User: The target is a WYL domain-containing protein from Malonomonas rubra, possibly just one domain of it: MNFTELISQAGRQRRTVRLTFRGKVDEQQVESAELEPYNTREFGGKVSLFCLDVERCVCLNVDLASIIDAEITNHSFKPRFPVAF

The starting binder is a nanobody: QVQLQESGGGLVQPGGSLRLSCAASGLTSDFYRMSWYRQAPGKERELVATTFSSDDKTQYADSVKGRFTISRDNAKNTVSLQMNSLKPEDTAVYYCNLVAYYEGLFEEYWGQGTQVTVSS

Backbone model:
């Protein structure tokens, strides 16, 4: 499933997204996080989401192909970087 | 290219204080995150404190809240970590980390690390 439009909508509305995605090392390992979405970039046919994990306060690049589920939350965020969707 | 230089590490007694500093040279973005991480022997590297260029909000690991304070000097592109009430468990190599936005790309940089040792 392609979550690009949902994530882009959340970014433009300054809303966080709850993502569920597969781990890079063990694809059976599922991770969940509330993220501030900032942009997507394509390199070599692979699209990555740059975001900030709200609880851990770490920047992540998430492969869109690894996303299992995405939900826009009721939480707003003040951008720390340019939002460019 | 961006380079990070840490300073201020050392040996201190339990209950003591240290102030770490990290200067970023070659930084051309107004949008960046500067953070301190630490890694104790045999442990994974962990986030200690972080701040952003865009606001004054800061975030801390639970284990250091109330004892450590991160501060930023935008004029010098410098971040500092004031570490008070130090405990032996704070012994680690402390690393400066920078994530910067530049022309649609996000780039990450690490310092070489500075040793903090808390021991009687």
């Amino acid at each position: 499933m392609n979550f690009t439009e949902l994530i882009s909508q959340a970014g433009r509305q300054r809303r966080t997204v709850r993502l569920t995605f597969r781990g890079k090392v063990d694809e059976q390992q599922v991770e969940s996080a509330e993220l501030e979405p900032y942009n997507t970039r394509e390199f070599g046919g692979k699209v990555s989401l740059f975001c900030l994990d709200v609880e851990r306060c770490v920047c992540l690049n998430v492969d869109l192909a690894s996303i299992i589920d995405a939900e826009i939350t009721n939480h707003s965020f003040k951008p720390r970087f340019p939002v460019a969707f | 290219q961006v380079q990070l230089q840490e300073s201020g590490g050392g040996l201190v007694q339990p209950g003591g204080s240290l102030r770490l500093s990290c200067a970023a040279s070659g930084l051309t973005s107004d949008f960046y995150r500067m953070s301190w991480y630490r890694q104790a022997p045999g442990k994974e590297r962990e986030l200690v404190a972080t701040t952003f260029s865009s606001d004054d909000k800061t975030q801390y690991a639970d284990s250091v809240k109330g004892r450590f304070t991160i501060s930023r000097d935008n004029a010098k592109n410098t971040v500092s970590l004031q570490m008070n009430s130090l405990k032996p468990e704070d012994t680690a190599v402390y690393y400066c980390n920078l994530v910067a936005y530049y022309e649609g790309l996000f780039e990450e940089y690490w310092g070489q690390g500075t040793q903090v040792t808390v021991s009687s």

How does it sit on the target?

Reply: All structures and effects on binding here are model predictions, with no experiment behind them. Numbering runs sequentially along each chain, without an antibody scheme.

The binder's CDR2 gathers around the target's C57 and R80. Binder F52 lies against target L52, C57, R80 and F81, while binder D55 forms a salt bridge with R80. Binder R33, S54 and Q59 hydrogen-bond to the target backbone at C57, R80 and E55, respectively, and binder L47 and T50 also touch C57.

In CDR1, F31 rests on target F81 and P82. In CDR3, V99 meets target F50 and C59, Y101 meets P82, L105 meets F43, and F106 sits among Y38, N39, F50 and F81.

User: Taking the best design so far as the parent each time, is F52Y a favourable mutation?

Reply: No, it is predicted to be very unfavourable. The parent's phenylalanine fits among target L52, C57, R80 and F81, and with tyrosine the model finds no reliable pose. The added hydroxyl may lack room or a hydrogen-bond partner there.

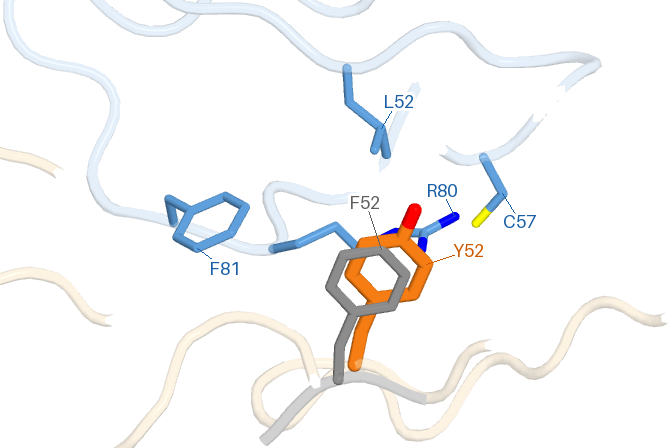
F52Y overlaid on the parent's pose near target L52, C57, R80 and F81, with the old side chain gray, the new one orange and target residues blue. Here and below, any dashes link polar atoms that lie close in one sampled model; the text follows the consensus of the predictions, so the two can differ.

User: What's the binding outcome of S54Y with L105E?

Reply: A predicted reduction, with an uncertain pose. A bulky ring replaces the serine that bonds to target R80's backbone, and a charge replaces the leucine against target F43. Either could be responsible.

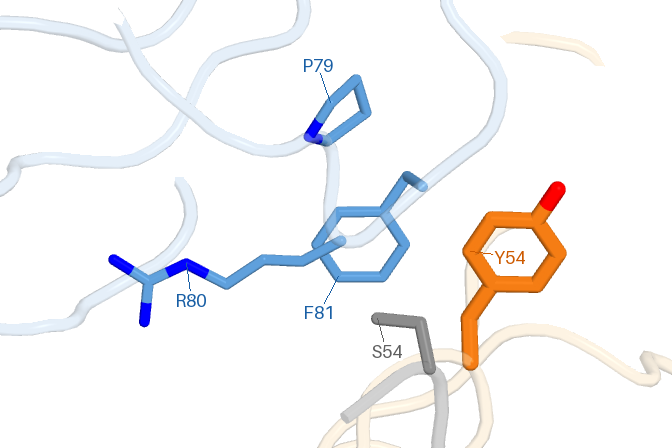
S54Y beside target P79, R80 and F81.

User: Following Y32I and F52A, how does the binder compare with the parent?

Reply: It is expected to bind far worse, and cannot be placed with confidence. Binder Y32 only grazes target F81, whereas alanine at 52 removes a ring from the middle of the interface. That makes F52A the likelier cause, though the mutations are not separated.

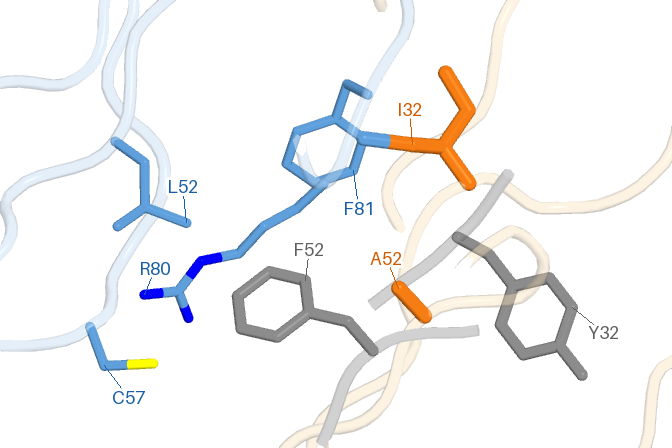
F52A and Y32I, with target L52, C57, R80 and F81.

User: G104V plus F106E: good idea or bad idea for binding?

Reply: Bad idea by the prediction; binding drops sharply and no clear pose emerges. Glutamate would put a charge where F106 meets target Y38, F50 and F81. Valine could also constrain CDR3 at a glycine that just brushes target N39 and R41.

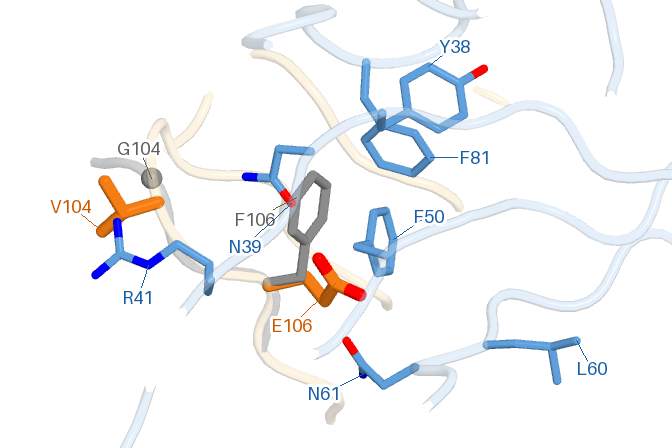
F106E and G104V overlaid on the parent's pose near target Y38, N39, R41, F50 and F81.

User: Label the design with F31Y and F106S as gain, loss or neutral.

Reply: A large predicted loss, again without a dependable pose. Tyrosine keeps a ring at the position facing target F81 and P82, but serine strips away the one that F106 sets among the target's aromatics. I suspect the serine, although this pair cannot prove it.

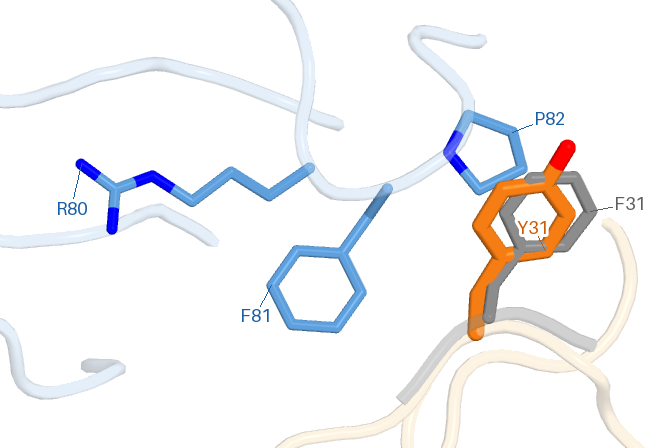
F31Y beside target R80, F81 and P82.

User: Does Q59W make the binder stickier?

Reply: Yes, much stickier in the model, and this design becomes the parent. The CDR2 glutamine touches target C57 and hydrogen-bonds to the backbone of target E55. Tryptophan gives up that bond but lies against both R56 and C57. Its broad ring probably buries enough surface to outweigh the lost bond, and such rings often pair well with arginine.

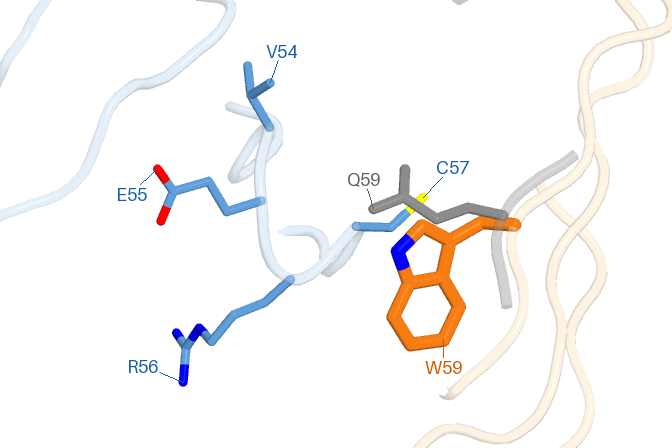
Q59W beside target E55, R56 and C57.

User: Is F52M with G104D a favourable change?

Reply: No, the prediction is strongly unfavourable, with no trustworthy pose. Methionine is hydrophobic but lacks the flat face that F52 offers target L52, C57, R80 and F81. Aspartate at 104 adds charge and limits backbone freedom near target N39 and R41, so the blame may be shared.

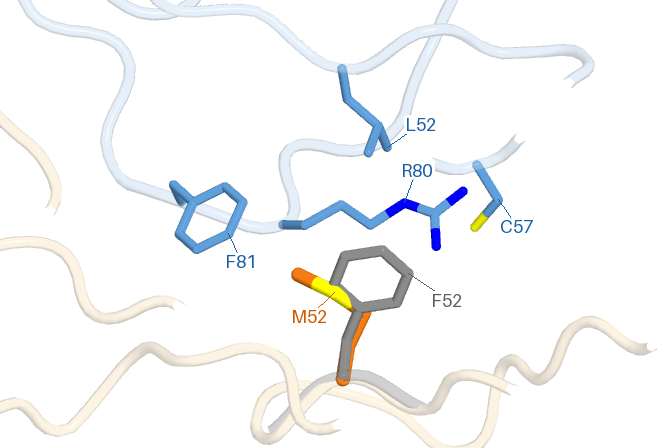
F52M overlaid on the parent's pose among target L52, C57, R80 and F81.

User: What's the outcome of W59Q together with Y101F?

Reply: A large reduction in computed binding. Glutamine regains its bond to target E55's backbone but loses the tryptophan's packing on R56, and binder L47 comes away from target C57. F101 touches target P82 just as tyrosine does. Undoing the earlier gain could account for the drop, so this says little about Y101F.

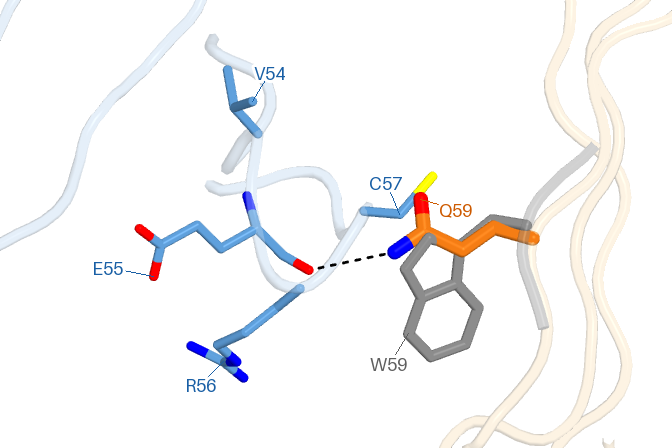
W59Q beside target E55, R56 and C57.

User: After G104S and F106L, how does binding compare with the parent's?

Reply: It is predicted to be far worse. S104 gains a backbone hydrogen bond to target R41, but leucine keeps only target F50 from the phenylalanine's contacts. Binder Y101 now bonds to target N39 and touches F50 and F81, while binder V99 leaves F50. The rearrangement apparently fails to make up for the missing ring, though serine may have its own cost.

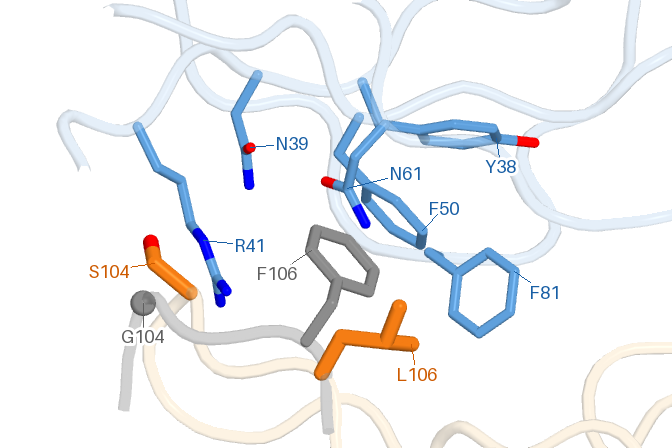
F106L and G104S, with target Y38, N39, R41, F50 and F81.

User: Is R33V a good idea or a bad one?

Reply: Bad idea; modelled binding falls steeply. The CDR1 arginine hydrogen-bonds to target C57's backbone, which valine's side chain cannot do. Valine touches target F81 instead, and binder F52 loses its own contact with that ring. With no other mutation involved, this suggests that the arginine's reach and polar tip matter.

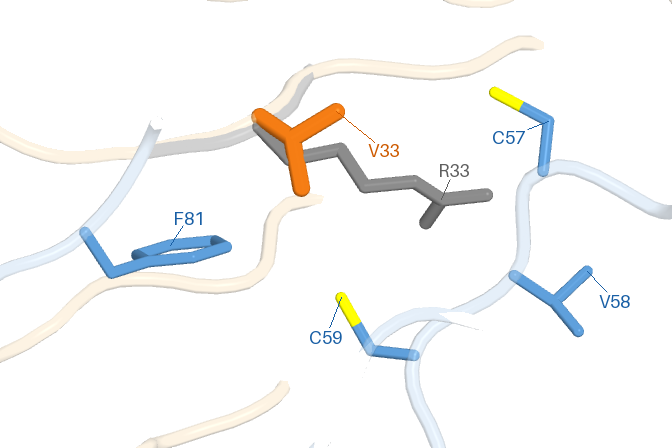
R33V with target C57, V58, C59 and F81.

User: Gain, loss or neutral for L105D with F106E?

Reply: Loss, and a large one in the prediction. In this parent, L105 lies against target R41, so aspartate might seem a natural partner. However, the pair puts adjacent negative charges by the aromatic patch that F106 covers, where shedding water is probably costly. The pose is too uncertain to show any salt bridge.

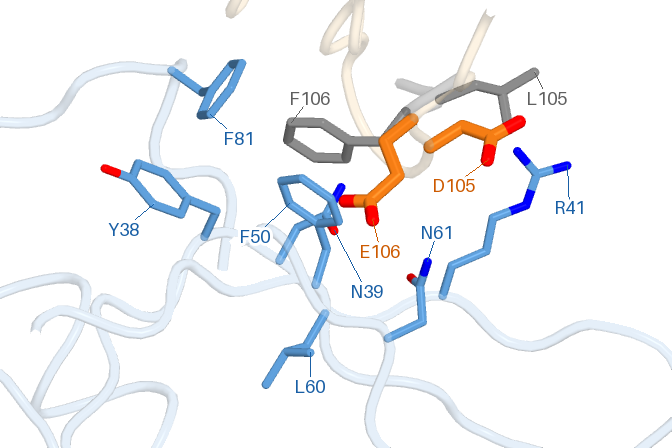
F106E and L105D overlaid on the parent's pose near target Y38, N39, R41, F50 and F81.

User: Do R33V and T50Y together make it stickier?

Reply: No, it is expected to be far less sticky, and has no convincing pose. The arginine's bond to target C57 goes again, and tyrosine may crowd the spot where the small T50 touches that cysteine. R33V is already damaging alone, so all we learn of T50Y is that it does not rescue it.

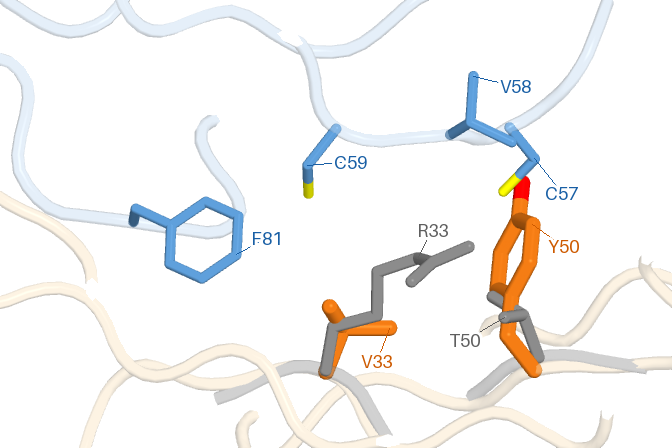
R33V and T50Y overlaid on the parent's pose near target C57, V58, C59 and F81.

User: Would Y101I with L105F be favourable?

Reply: No, markedly unfavourable by the model, which cannot settle on a pose. Isoleucine removes the ring resting on target P82, and phenylalanine adds bulk beside target R41. Both are hydrophobic, so shape may be the problem at either position.

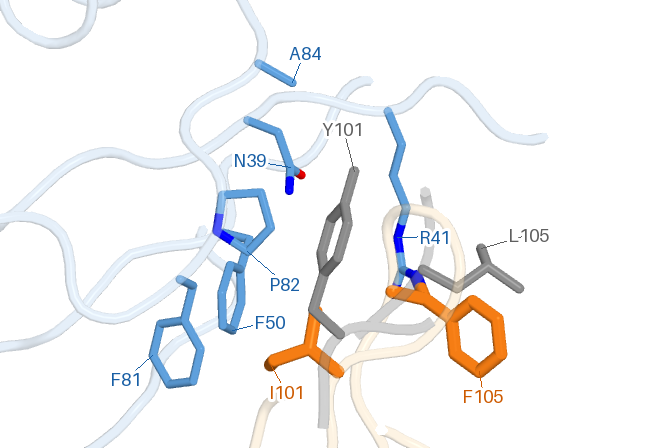
Y101I and L105F, with target N39, R41, F50, F81 and P82.

User: What's the binding outcome of F31Y with Y101W?

Reply: A predicted improvement, and both mutations join the parent. Y31 keeps the phenylalanine's contacts with target F81 and P82, while W101 extends from P82 to target Y38, N39 and F81. Nearby, binder E103 gains a backbone hydrogen bond to target R41, binder L105 reaches F50, and binder F106 reaches C51. Binder L47 and V99 lose touch with target C57 and F50, respectively.

The larger ring at 101 is a plausible cause, but neither mutation is tested alone. Since Y31 is tolerated here, F106S looks more responsible for the earlier loss with F31Y.

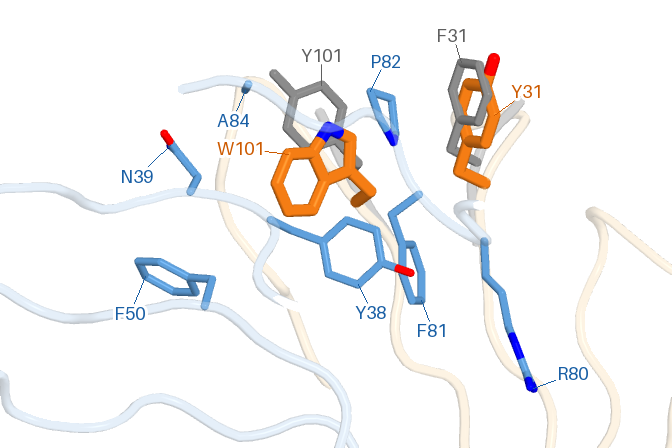
Y101W and F31Y, with target Y38, N39, F50, F81 and P82.

User: Following D55Y and L105V, how does the binder compare with that parent?

Reply: It is computed to bind better, so both are carried forward. D55, despite its salt bridge in the starting design, hardly reaches target R80 in the parent. Tyrosine there lies against target K78 and R80, whose long side chains can support a ring. Valine keeps the leucine's contacts with target R41, F43 and F50, so the contacts reveal no advantage for it.

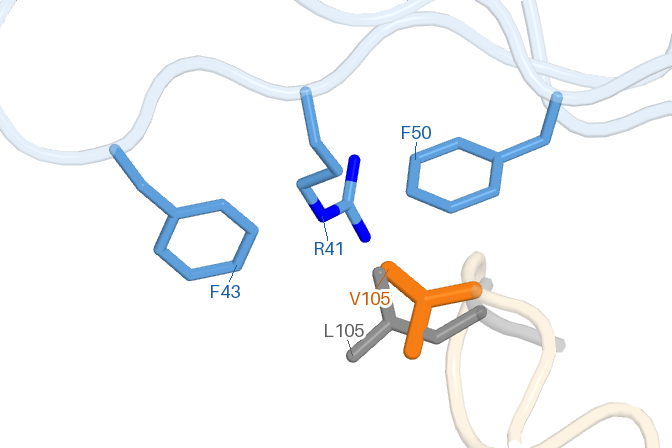
L105V beside target R41, F43 and F50.

User: And Y55D alone: good idea or bad idea?

Reply: Bad idea, as predicted binding drops. Aspartate loses target K78 and only skims R80, and binder S54 regaining its contact and backbone bond with R80 does not compensate. This reversal isolates position 55, where packing seems to be worth more than a complementary charge. The parent keeps its tyrosine.

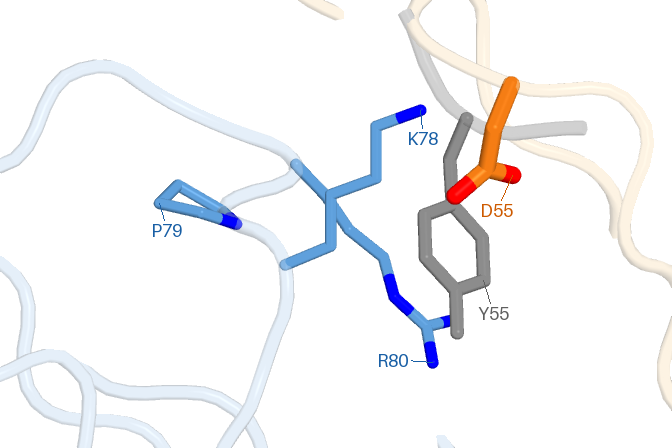
Y55D beside target K78, P79 and R80.

User: Which design is best overall?

Reply: The one carrying F31Y, D55Y, Q59W, Y101W and L105V. It has a confidently modelled interface and is predicted to bind far better than the start: QVQLQESGGGLVQPGGSLRLSCAASGLTSDYYRMSWYRQAPGKERELVATTFSSYDKTWYADSVKGRFTISRDNAKNTVSLQMNSLKPEDTAVYYCNLVAWYEGVFEEYWGQGTQVTVSS

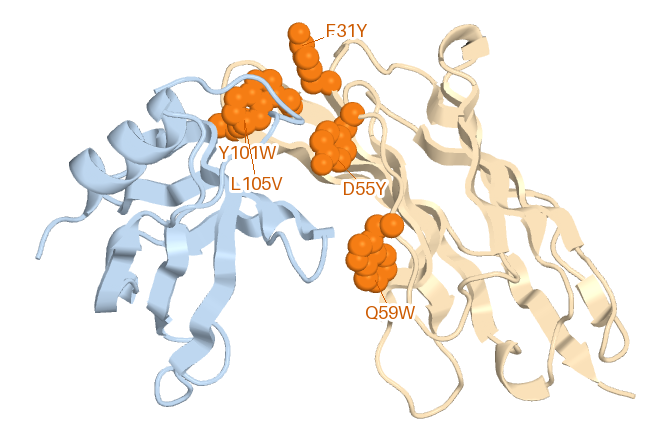
The final complex, with the target pale blue, the binder pale orange and side chains that differ from the start as orange spheres.

User: What does this target want from a binder?

Reply: The predictions favour broad aromatic contact around the target's C57 and F81, plus a hydrogen bond from binder R33 to the C57 backbone. The clearest evidence supports that arginine, phenylalanine at binder 52, tryptophan at 59 against target R56 and C57, and tyrosine at 55 against target K78 and R80.

Paired mutations give less direct support to tryptophan at binder 101, over target Y38, N39, F81 and P82, and to phenylalanine at 106, against target F50 and F81. Binder 31 accommodates phenylalanine or tyrosine, 105 accommodates leucine or valine, and every design replacing G104 fares worse, though always with another mutation.

The predictions argue against adding even a hydroxyl to F52, shortening R33 to valine, and removing the rings at 52, 101 or 106. They also discourage acidic residues at 55, 105 and 106, despite the target's nearby arginines.